# Helical recognition of the protein IN CHLOROPLAST ATPASE BIOGENESIS

How does a helix grip a surface on which oily and charged side chains lie side by side? That problem was posed by this site on the chloroplastic-like protein IN CHLOROPLAST ATPASE BIOGENESIS, from flowering plants. The target's helical residues Ile207, Leu210, Val211 and Phe215 offered nonpolar surface, while Arg196, Glu214, Lys218 and Arg241 presented charges that are costly to bury unpaired.

All structures and outcomes here were computed rather than measured, and real binding may differ.

Target sequence: MKVGGGVALGCPRAVAFPGIFFGRSRPAFRCYSSSSSSSPDHVSFIKDVAATQAPEHLNELLKILQVRGEEIISPGAKRGLIPLAIPLSRKGSDSVTALLRWPTAPSGMEMPLVEVRKYGVWLLAKNVDQYIHRVLVEADANSHQERERADELFRISAGAEKKLYEKGDFIASKISCLDTYILKKVGLFPDVLERRVKQHFDNGDNISALVTGEFYTKKEHFPGFARPFVFNAEILLKVGRNVEAKDAARGALKSPWWTLGCEYHEVANIAEWEDEQIEYIKEKVTEEGRQADLKKGKEPAQVALDEAAFLLDLASIDGTWDDCVKRIAECYREAGLRDVANFVVYRD

Starting binder sequence: GDDIIEELMELIDEIFDIVMEIFEEDEDERLKEILYSARNLMRRYIRDEARNSDNDEELREELQRDMRSFLREVADLFDAFRLFSS

Predicted starting complex, target first:
């Protein structure tokens, strides 16, 4: 049973809405008759602009997103988005599905699939294959309702060099709950773990909710993401463990704030902080703060990377991503990451 | 009272010792860390529930039911983690 409410990762009803930007197109000035494409495809963009290797099954993913009703958009359509995003598709007007080009990512989180929101990102999957596998399982489980779409998704998968899932595998497993199958056979997902907790609470099973919440926060599961700690703080509040909830929220704010999965102030309220962390970060990004870290012996490249991270945190508070792009790019150049700096400023 | 709390603490420790022995040949230290964390969570939960209870018989029955739920959830998540990690 789905927990009602806040986070819905359902397929959008998908209305193909032409992503044509009026008045910005310059078809005649770009070339003679052979210049029919105005921006690189996603594979070329990742290679040439993001300066990294595209995921092996990116083309299959793009087809899957389109079949699921999302509109494929230019990888250069980065205006208003967190600058680390490589856009793939759009679900209506409010959210973008993207790959995250994260230069300081923990191991295993180099290019995850995310949903871009106003204040940051939500982790959809740690990699493209994990996402595709889950989509196929869900399509198989729900095929009686949308069989044409399910058949198309399986056709796309059969064309890949690697079979992730065969129709019928869920039923053959004898696992009765779809979410349990996903956790056991596909991988760990924030939304599935959070739904499991909500189901435990609906059943009056507080200890299982606490166990799942603590499991969710283990550093090996979603390294570098604050969301598990935020959710665990909410669990602890619900069971009346307010001091532990405050500590969990304070711990969450030690990870990048654009990974909270919610507004900064919601977490700061649980942490019982006013503006202390914001003021600390604002001081760290001043010339005085930079010089203080250099005097403590930090490597100049690391000081620059830390400044970029602090600037992203500040932008996440109000979703003012475009305001920090130039400064963040300068930080990456100073850290020796010229290719990342060029990616961050790139716009169609 | 205090005797029931200590009895339940010893029981949970004994159960986790058995679980750890079953996976002694498993060299995945992440699984061991998860199991230790789960034990510590259960021990805190027992202490907190006992502190808020006025009725020893109801407390004993509730904690036994909660311990069973706890062990079931640990087993489910441990199974999921092991398959994902391998």
């Amino acid at each position: 049973m789905k927990v009602g409410g806040g986070v819905a990762l359902g397929c959008p009803r998908a209305v193909a809405f032409p992503g044509i930007f009026f008045g910005r197109s310059r078809p005649a000035f770009r070339c003679y008759s052979s210049s029919s494409s105005s921006s690189p495809d996603h594979v070329s963009f990742i290679k040439d602009v993001a300066a990294t290797q595209a995921p092996e099954h990116l083309n299959e993913l793009l087809k899957i997103l389109q079949v699921r009703g999302e509109e494929i958009i230019s990888p250069g359509a980065k205006r208003g988005l967190i600058p680390l995003a490589i856009p793939l598709s759009r679900k209506g007007s409010d959210s973008v599905t993207a790959l995250l080009r994260w230069p300081t990512a923990p191991s295993g989180m180099e290019m995850p699939l995310v949903e871009v929101r106003k204040y940051g990102v939500w982790l959809l999957a740690k990699n493209v294959d994990q996402y595709i596998h889950r989509v196929l399982v869900e399509a198989d489980a729900n095929s009686h309702q949308e069989r044409e779409r399910a058949d198309e998704l399986f056709r796309i998968s059969a064309g890949a060099e690697k079979k992730l899932y065969e129709k019928g595998d869920f039923i053959a497993s004898k696992i009765s709950c779809l979410d349990t199958y996903i956790l056991k056979k596909v991988g760990l997902f924030p939304d599935v773990l959070e739904r499991r907790v909500k189901q435990h609470f609906d059943n009056g099973d507080n200890i299982s909710a606490l166990v799942t919440g603590e499991f969710y926060t283990k550093k090996e599961h979603f390294p570098g993401f604050a969301r598990p700690f935020v959710f665990n703080a909410e669990i602890l509040l619900k069971v009346g463990r307010n001091v532990e909830a405050k500590d969990a929220a304070r711990g969450a704010l030690k990870s990048p704030w654009w990974t909270l999965g919610c507004e900064y102030h919601e977490v700061a309220n649980i942490a019982e902080w006013e503006d202390e962390q914001i003021e600390y970060i604002k001081e760290k990004v001043t010339e005085e703060g930079r010089q203080a870290d250099l005097k403590k012996g930090k490597e100049p490249a690391q000081v620059a990377l830390d400044e970029a991270a602090f600037l992203l945190d500040l932008a996440s508070i109000d979703g003012t991503w475009d305001d920090c792009v130039k400064r963040i790019a300068e930080c990456y150049r100073e850290a020796g990451l010229r290719d990342v700096a060029n990616f961050v400023v790139y716009r169609d | 009272g205090d005797d029931i709390i200590e009895e339940l603490m010893e029981l949970i420790d004994e159960i986790f010792d058995i679980v750890m022995e079953i996976f002694e040949e498993d060299e995945d230290e992440r699984l061991k860390e998860i199991l230790y964390s789960a034990r510590n969570l259960m021990r805190r939960y027992i202490r907190d529930e006992a502190r808020n209870s006025d009725n020893d018989e109801e407390l004993r029955e509730e904690l036994q039911r909660d311990m069973r739920s706890f062990l079931r959830e640990v087993a489910d998540l441990f199974d999921a983690f092991r398959l994902f990690s391998s």

The 86-residue minibinder met the site with its second and third helices. Its residues are numbered up to 86, and every higher number belongs to the target. Each variant was built on and compared with the incumbent, the best design so far, and its replacements were kept only if it became the new incumbent.

## 1. Leu77Phe + Ala80Val

In the binder's third helix, Leu77 lay against the target's Val211, Thr212 and Phe215, and Ala80 against Leu183 and Lys184. Predicted binding showed a loss relative to the incumbent. No reliable bound arrangement emerged. Both replacements added bulk, so either may have crowded the interface.

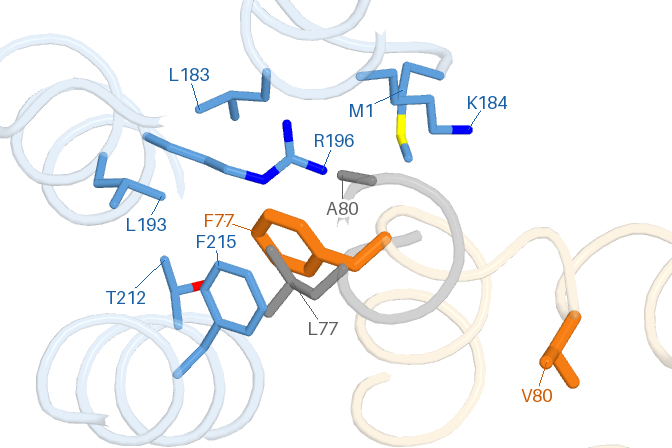
Leu77Phe and Ala80Val near the target's Leu183, Lys184 and Phe215, with old side chains gray, new ones orange and target residues blue. Throughout, dashed lines are the polar contacts of just the one model drawn; a bond that most other predictions lack is treated as absent in the text.

## 2. Asp66Phe + Ala80Arg + Phe81Gln + Phe84His

Asp66 grazed Ile207, and Ala80 met Leu183 and Lys184. Phe81 rested on Phe215 and His221, and Phe84 on Gly187 and Leu188. Modelled recognition of the target was intact, and the incumbent stayed. The binder shifted: Phe66 settled on Asp205 and Ile207, while the other new residues found no lasting partners. Fresh contacts, including an Asp28 salt bridge to Lys218, may have offset those lost.

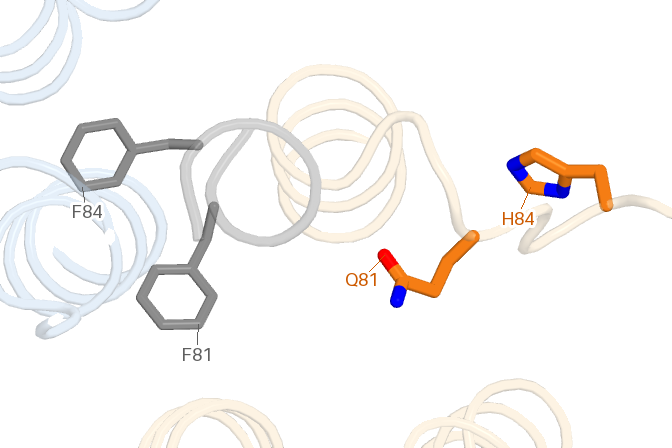
Phe84His and Phe81Gln, with the old binder laid onto the new pose and no target residue close enough to draw.

## 3. Ser37Asp + Ala80Val

Ser37, in the second helix, hydrogen-bonded to Glu214 and Lys218, while Ala80 touched Leu183 and Lys184. This variant was expected to leave the binder far better able to bind, and it became the incumbent.

Asp37 formed a salt bridge with Lys218, despite the like charge of nearby Glu214. Val80 kept alanine's partners, and Phe84 now met Leu183, Lys184 and Lys185. Charge pairing and fuller packing may both have helped. Valine's presence here also cast suspicion on Phe77 in variant 1.

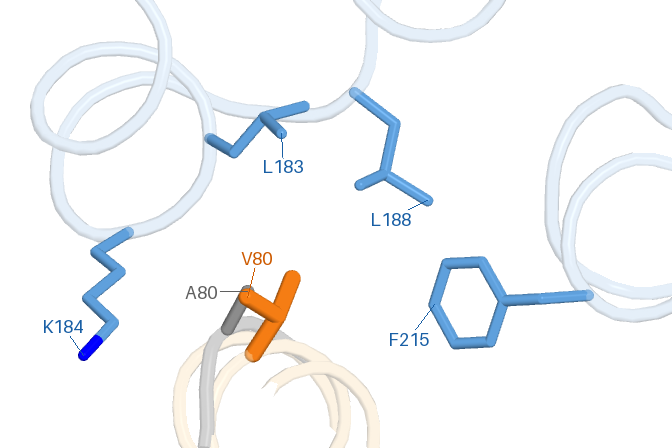
Ala80Val beside the target's Leu183, Lys184, Leu188 and Phe215.

## 4. Tyr45Met

Tyr45, in the second helix, covered Ile207 and Leu210. The computed result for binding was a large loss. Met45 reached only Ile207, and the binder's Leu41 lost Val211 and Glu214. A slender, flexible chain apparently covered this nonpolar patch less well than a broad ring.

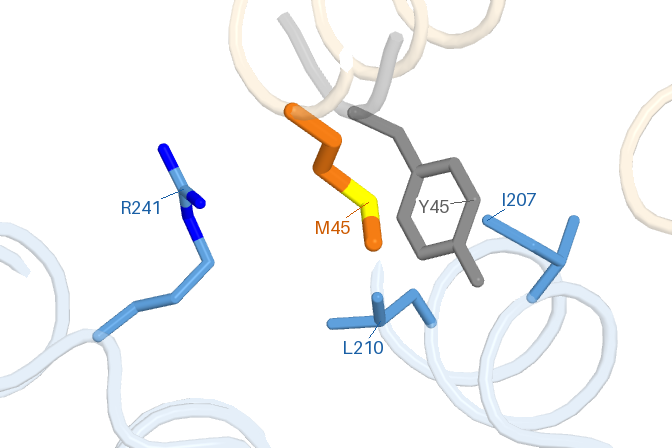
Tyr45Met beside the target's Ile207, Leu210 and Arg241.

## 5. Arg68Asn + Leu77Met

Arg68 had no regular target partner, whereas Leu77 sat against Val211, Thr212 and Phe215. Predicted recognition was much poorer, and the binder could not be placed with confidence. Losing leucine's branched shape was the likelier cause, although an effect of Asn68 on the helix could not be excluded.

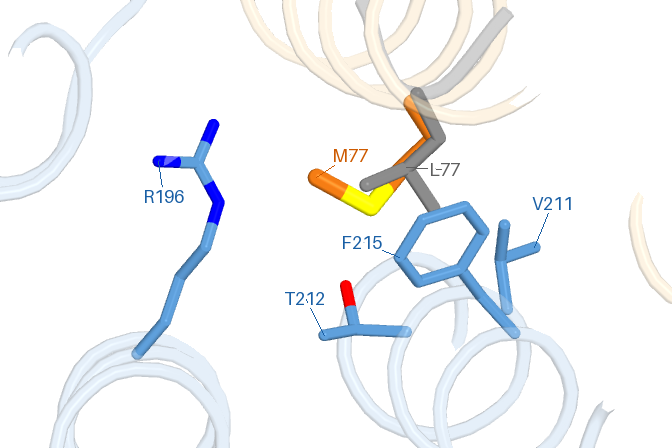
Leu77Met near the target's Val211, Thr212 and Phe215.

## 6. Arg30Gln

Arg30, in the second helix, leaned on Glu220 in a target loop. The Arg30Gln variant was expected to be far less able to bind. No dependable complex resulted. Removing a positive charge near Glu220 and the binder's own Glu33 may have mattered, but one packing contact hardly explained so large an effect.

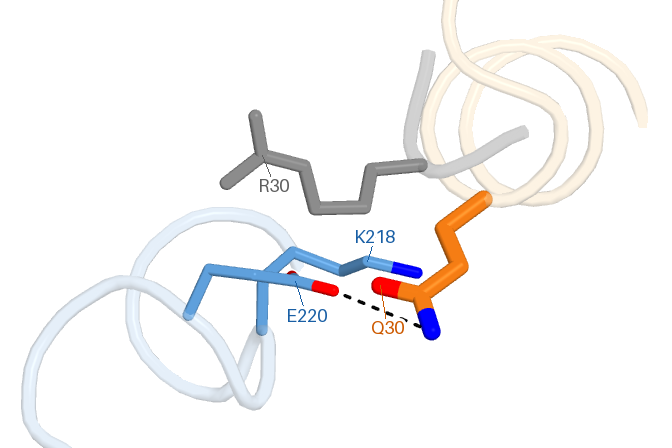
Arg30Gln near the target's Lys218 and Glu220.

## 7. Arg30Lys + Arg44Phe + Ser69Thr + Val80Ser

Arg30 touched Glu220, and Arg44 paired with Glu244 close to the like-charged Arg241. Ser69 made a backbone hydrogen bond with Ser208, and Val80 lay on Leu183 and Lys184. Modelled binding suffered a large loss, and the binder's position became uncertain. Lysine preserved the charge at position 30, but the variant gave up a salt-bridging arginine and a nonpolar valine together, so no single cause could be assigned.

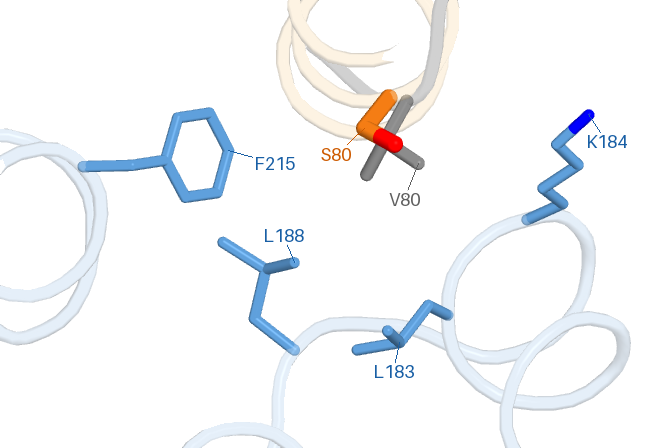
Val80Ser near the target's Leu183 and Lys184, with the variant laid onto the earlier design's pose.

## 8. Phe84Met

Phe84, near the end of the third helix, spread along the target from Leu183 to Gly187. Computed recognition was better, and this variant became the incumbent. Met84 rested on Leu188 instead, and the binder's Ile34 regained a contact with Phe215 lost in variant 3. The flexible thioether chain probably fitted the loop's leucine more comfortably than the rigid ring did.

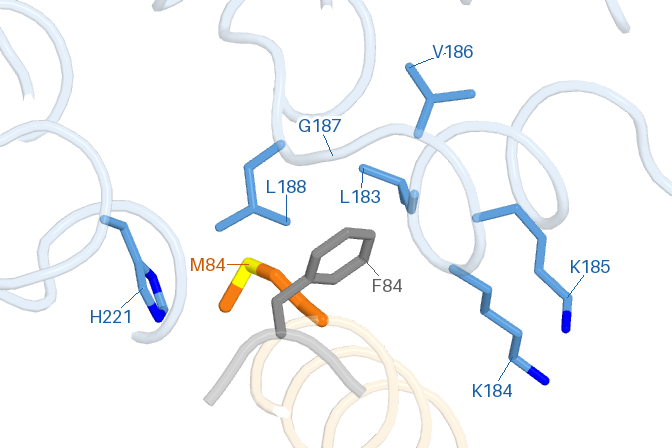
Phe84Met beside the target's Leu183 to Leu188 and His221.

## 9. Tyr45Asn

Tyr45 still lay over Ile207 and Leu210. The Tyr45Asn variant was predicted to be much less able to bind. Asn45 merely brushed Ile207 and Arg241, while the binder's Phe70 lost Ile207 and Val211. As with methionine, removing the ring disturbed neighbouring contacts, suggesting that it supported a larger hydrophobic cluster.

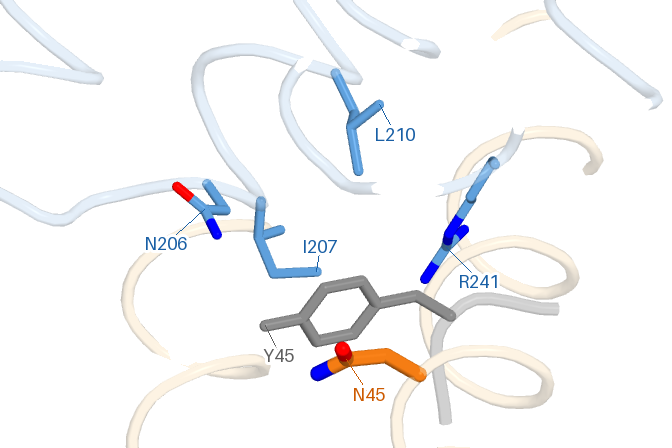
Tyr45Asn near the target's Ile207, Leu210 and Arg241.

## 10. Arg44Gln + Ser69Leu

Arg44 bridged to Glu244 beside Arg241, and Ser69 shared a backbone hydrogen bond with Ser208. The predicted result was parity with the incumbent, which stayed. Gln44 only skimmed Arg241, while Leu69 kept the hydrogen bond and added contact with Asp205. Relief from arginine–arginine repulsion may have compensated for the missing salt bridge.

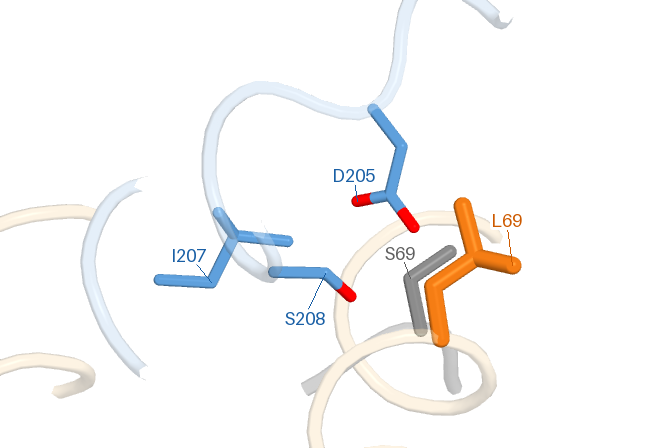
Ser69Leu beside the target's Asp205, Ile207 and Ser208.

## 11. Arg44His + Asp76Thr + Phe81Ile + Met84Lys

Arg44 and Asp76 formed salt bridges with Glu244 and Arg196, respectively. Phe81 touched Phe215, and Met84 touched Leu188. Modelled recognition was far poorer. Ile81 met Phe215 and His221, but His44, Thr76 and Lys84 made only glancing contacts. The cost was probably cumulative, with both ion pairs gone and a positive charge brought near Leu188 and Lys184.

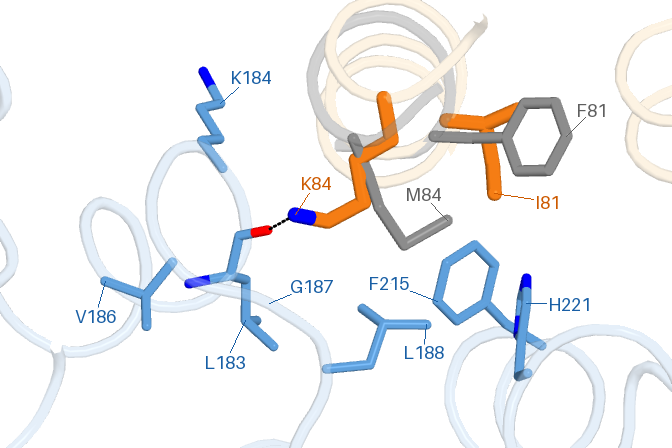
Met84Lys and Phe81Ile near the target's Lys184, Leu188, Phe215 and His221.

## 12. Arg72Asn + Glu73Asp

Arg72 had no persistent target contact. Glu73 formed a salt bridge with Arg196, hydrogen-bonded to His200 and Thr212, and lay against Ser208 and Val211. The variant was expected to be far less able to bind, and no credible complex was found. Aspartate keeps the charge but is one methylene shorter, which plausibly put this polar network out of reach. Asn72 may also have contributed.

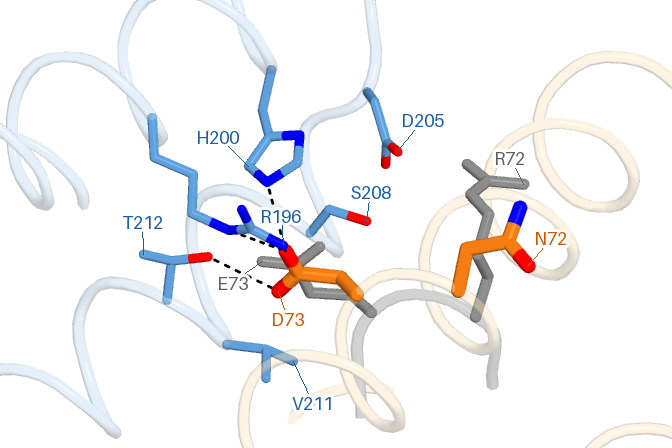
Glu73Asp and Arg72Asn near the target's Arg196, His200 and Thr212.

## 13. Tyr45Asn + Phe70Thr + Val74Glu + Leu77Phe

Tyr45 covered Ile207 and Leu210, Phe70 met Ile207 and Val211, Val74 grazed Val211, and Leu77 contacted Val211, Thr212 and Phe215. Computed binding showed a large loss, with no trustworthy placement of the binder. Asn45 had already been costly alone, and further polar groups facing the nonpolar patch probably compounded the damage.

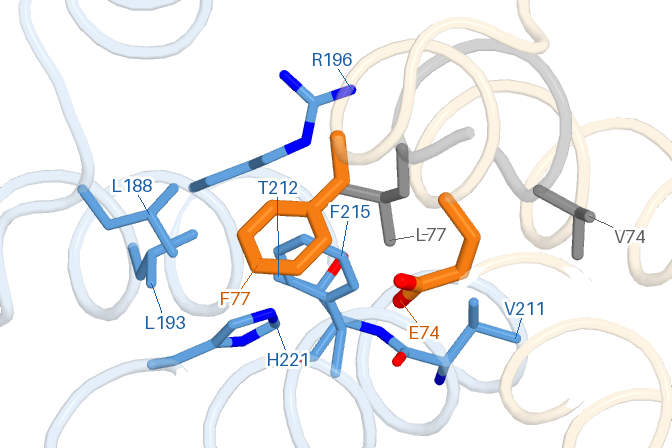
Leu77Phe and Val74Glu near the target's Val211, Thr212 and Phe215, with the variant laid onto the earlier design's pose.

## 14. Leu77Phe

Leu77, seated against Val211, Thr212 and Phe215, was now replaced alone. Predicted recognition was much poorer. Phe77 reached Leu193 and Arg196 and kept Thr212 and Phe215, but left Val211. The binder's Ile34 and Phe81 both lost Phe215. The ring seemed to fit badly in a space suited to leucine, gaining contacts at its neighbours' expense.

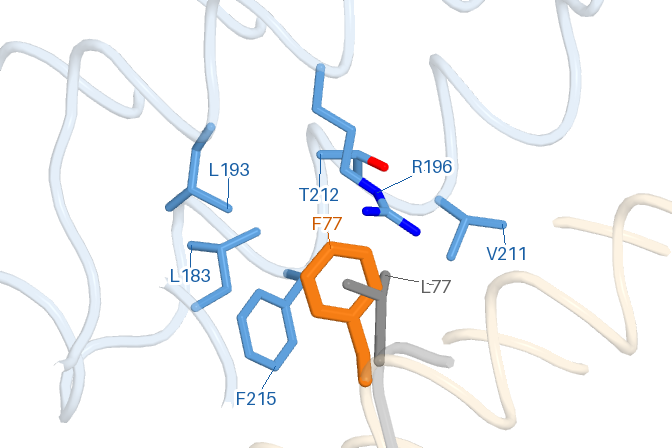
Leu77Phe among the target's Leu193, Arg196, Val211, Thr212 and Phe215.

## 15. Ser69Leu

Ser69 was linked to Ser208 by a backbone hydrogen bond. The Ser69Leu variant was expected to be about as able to bind as the incumbent, which stayed. Leu69 again kept that bond and touched Asp205, but an acidic residue presumably offered leucine little hydrophobic reward. By implication, Arg44Gln had also been roughly neutral in variant 10.

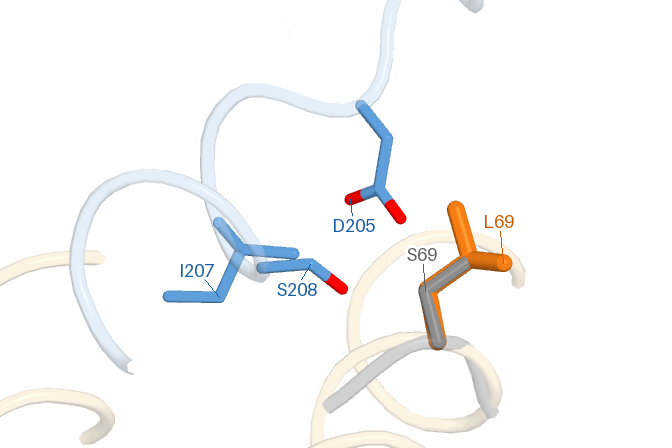
Ser69Leu near the target's Asp205, Ile207 and Ser208.

## 16. Leu41Ile + Tyr45Trp + Ser69Leu + Asp76Leu

Leu41 lay on Leu210, Val211 and Glu214, and Tyr45 on Ile207 and Leu210. Ser69 had its backbone hydrogen bond with Ser208, and Asp76 paired with Arg196. Modelled binding showed a gain, and the variant became the incumbent.

Ile41 kept leucine's partners, Trp45 extended the ring's coverage to Asn206, and Leu69 behaved as before. Leu76 traded the salt bridge for packing against Thr180 and Arg196, which remained paired with Glu73. Broader nonpolar coverage was a plausible reason for the gain. Ser69Leu had been neutral alone, but the other replacements could not be disentangled.

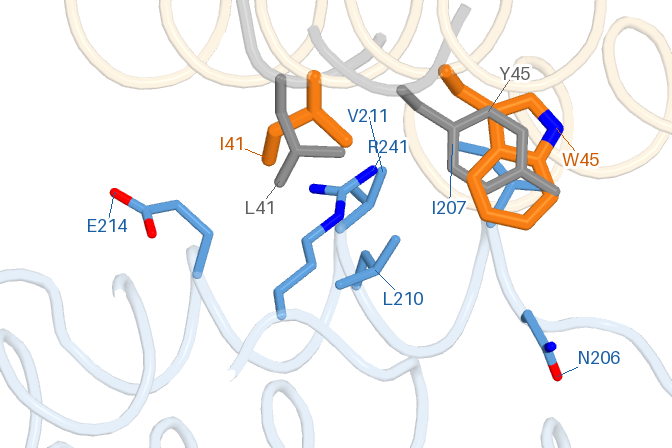
Leu41Ile and Tyr45Trp beside the target's Asn206, Ile207, Leu210, Val211 and Glu214.

## What the site asked of a binder

Variant 16 was the best design overall, with a confidently modelled interface and far better predicted binding than the start. It carried Ser37Asp + Leu41Ile + Tyr45Trp + Ser69Leu + Asp76Leu + Ala80Val + Phe84Met.

Final binder sequence: GDDIIEELMELIDEIFDIVMEIFEEDEDERLKEILYDARNIMRRWIRDEARNSDNDEELREELQRDMRLFLREVALLFDVFRLMSS

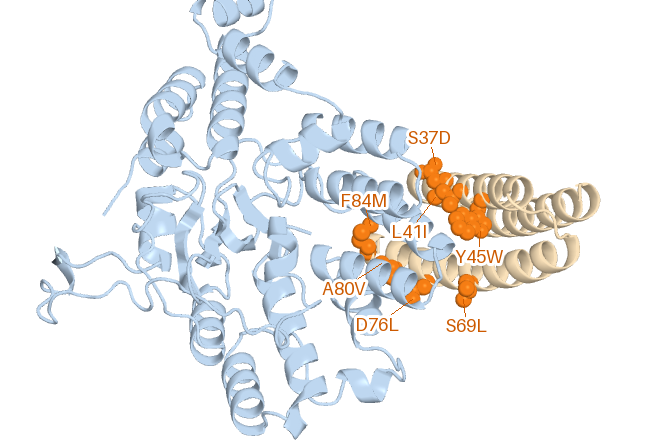
The final complex, with the target pale blue, the binder pale orange and side chains that differ from the start as orange spheres.

The predictions favored a closely fitted nonpolar centre: a large aromatic at binder position 45 over the target's Ile207 and Leu210, and leucine at 77 against Val211, Thr212 and Phe215. A branched aliphatic residue at 41 and Phe70 completed this cluster. Toward the third helix's end, they favored methionine at 84 against Leu188.

Around this centre, they favored keeping Arg30 by Glu220 and the full-length Glu73 reaching Arg196, His200 and Thr212. Asp37 facing Lys218 and Val80 against Leu183 were favored as a pair. Positions 44 and 69 appeared more tolerant, and 76 accepted leucine in place of a salt bridge.

The clearest things to avoid, on these predictions, were a nonaromatic residue at 45, phenylalanine at 77 and glutamine at 30. Methionine at 77 and aspartate at 73 were also suspect, though neither was examined alone.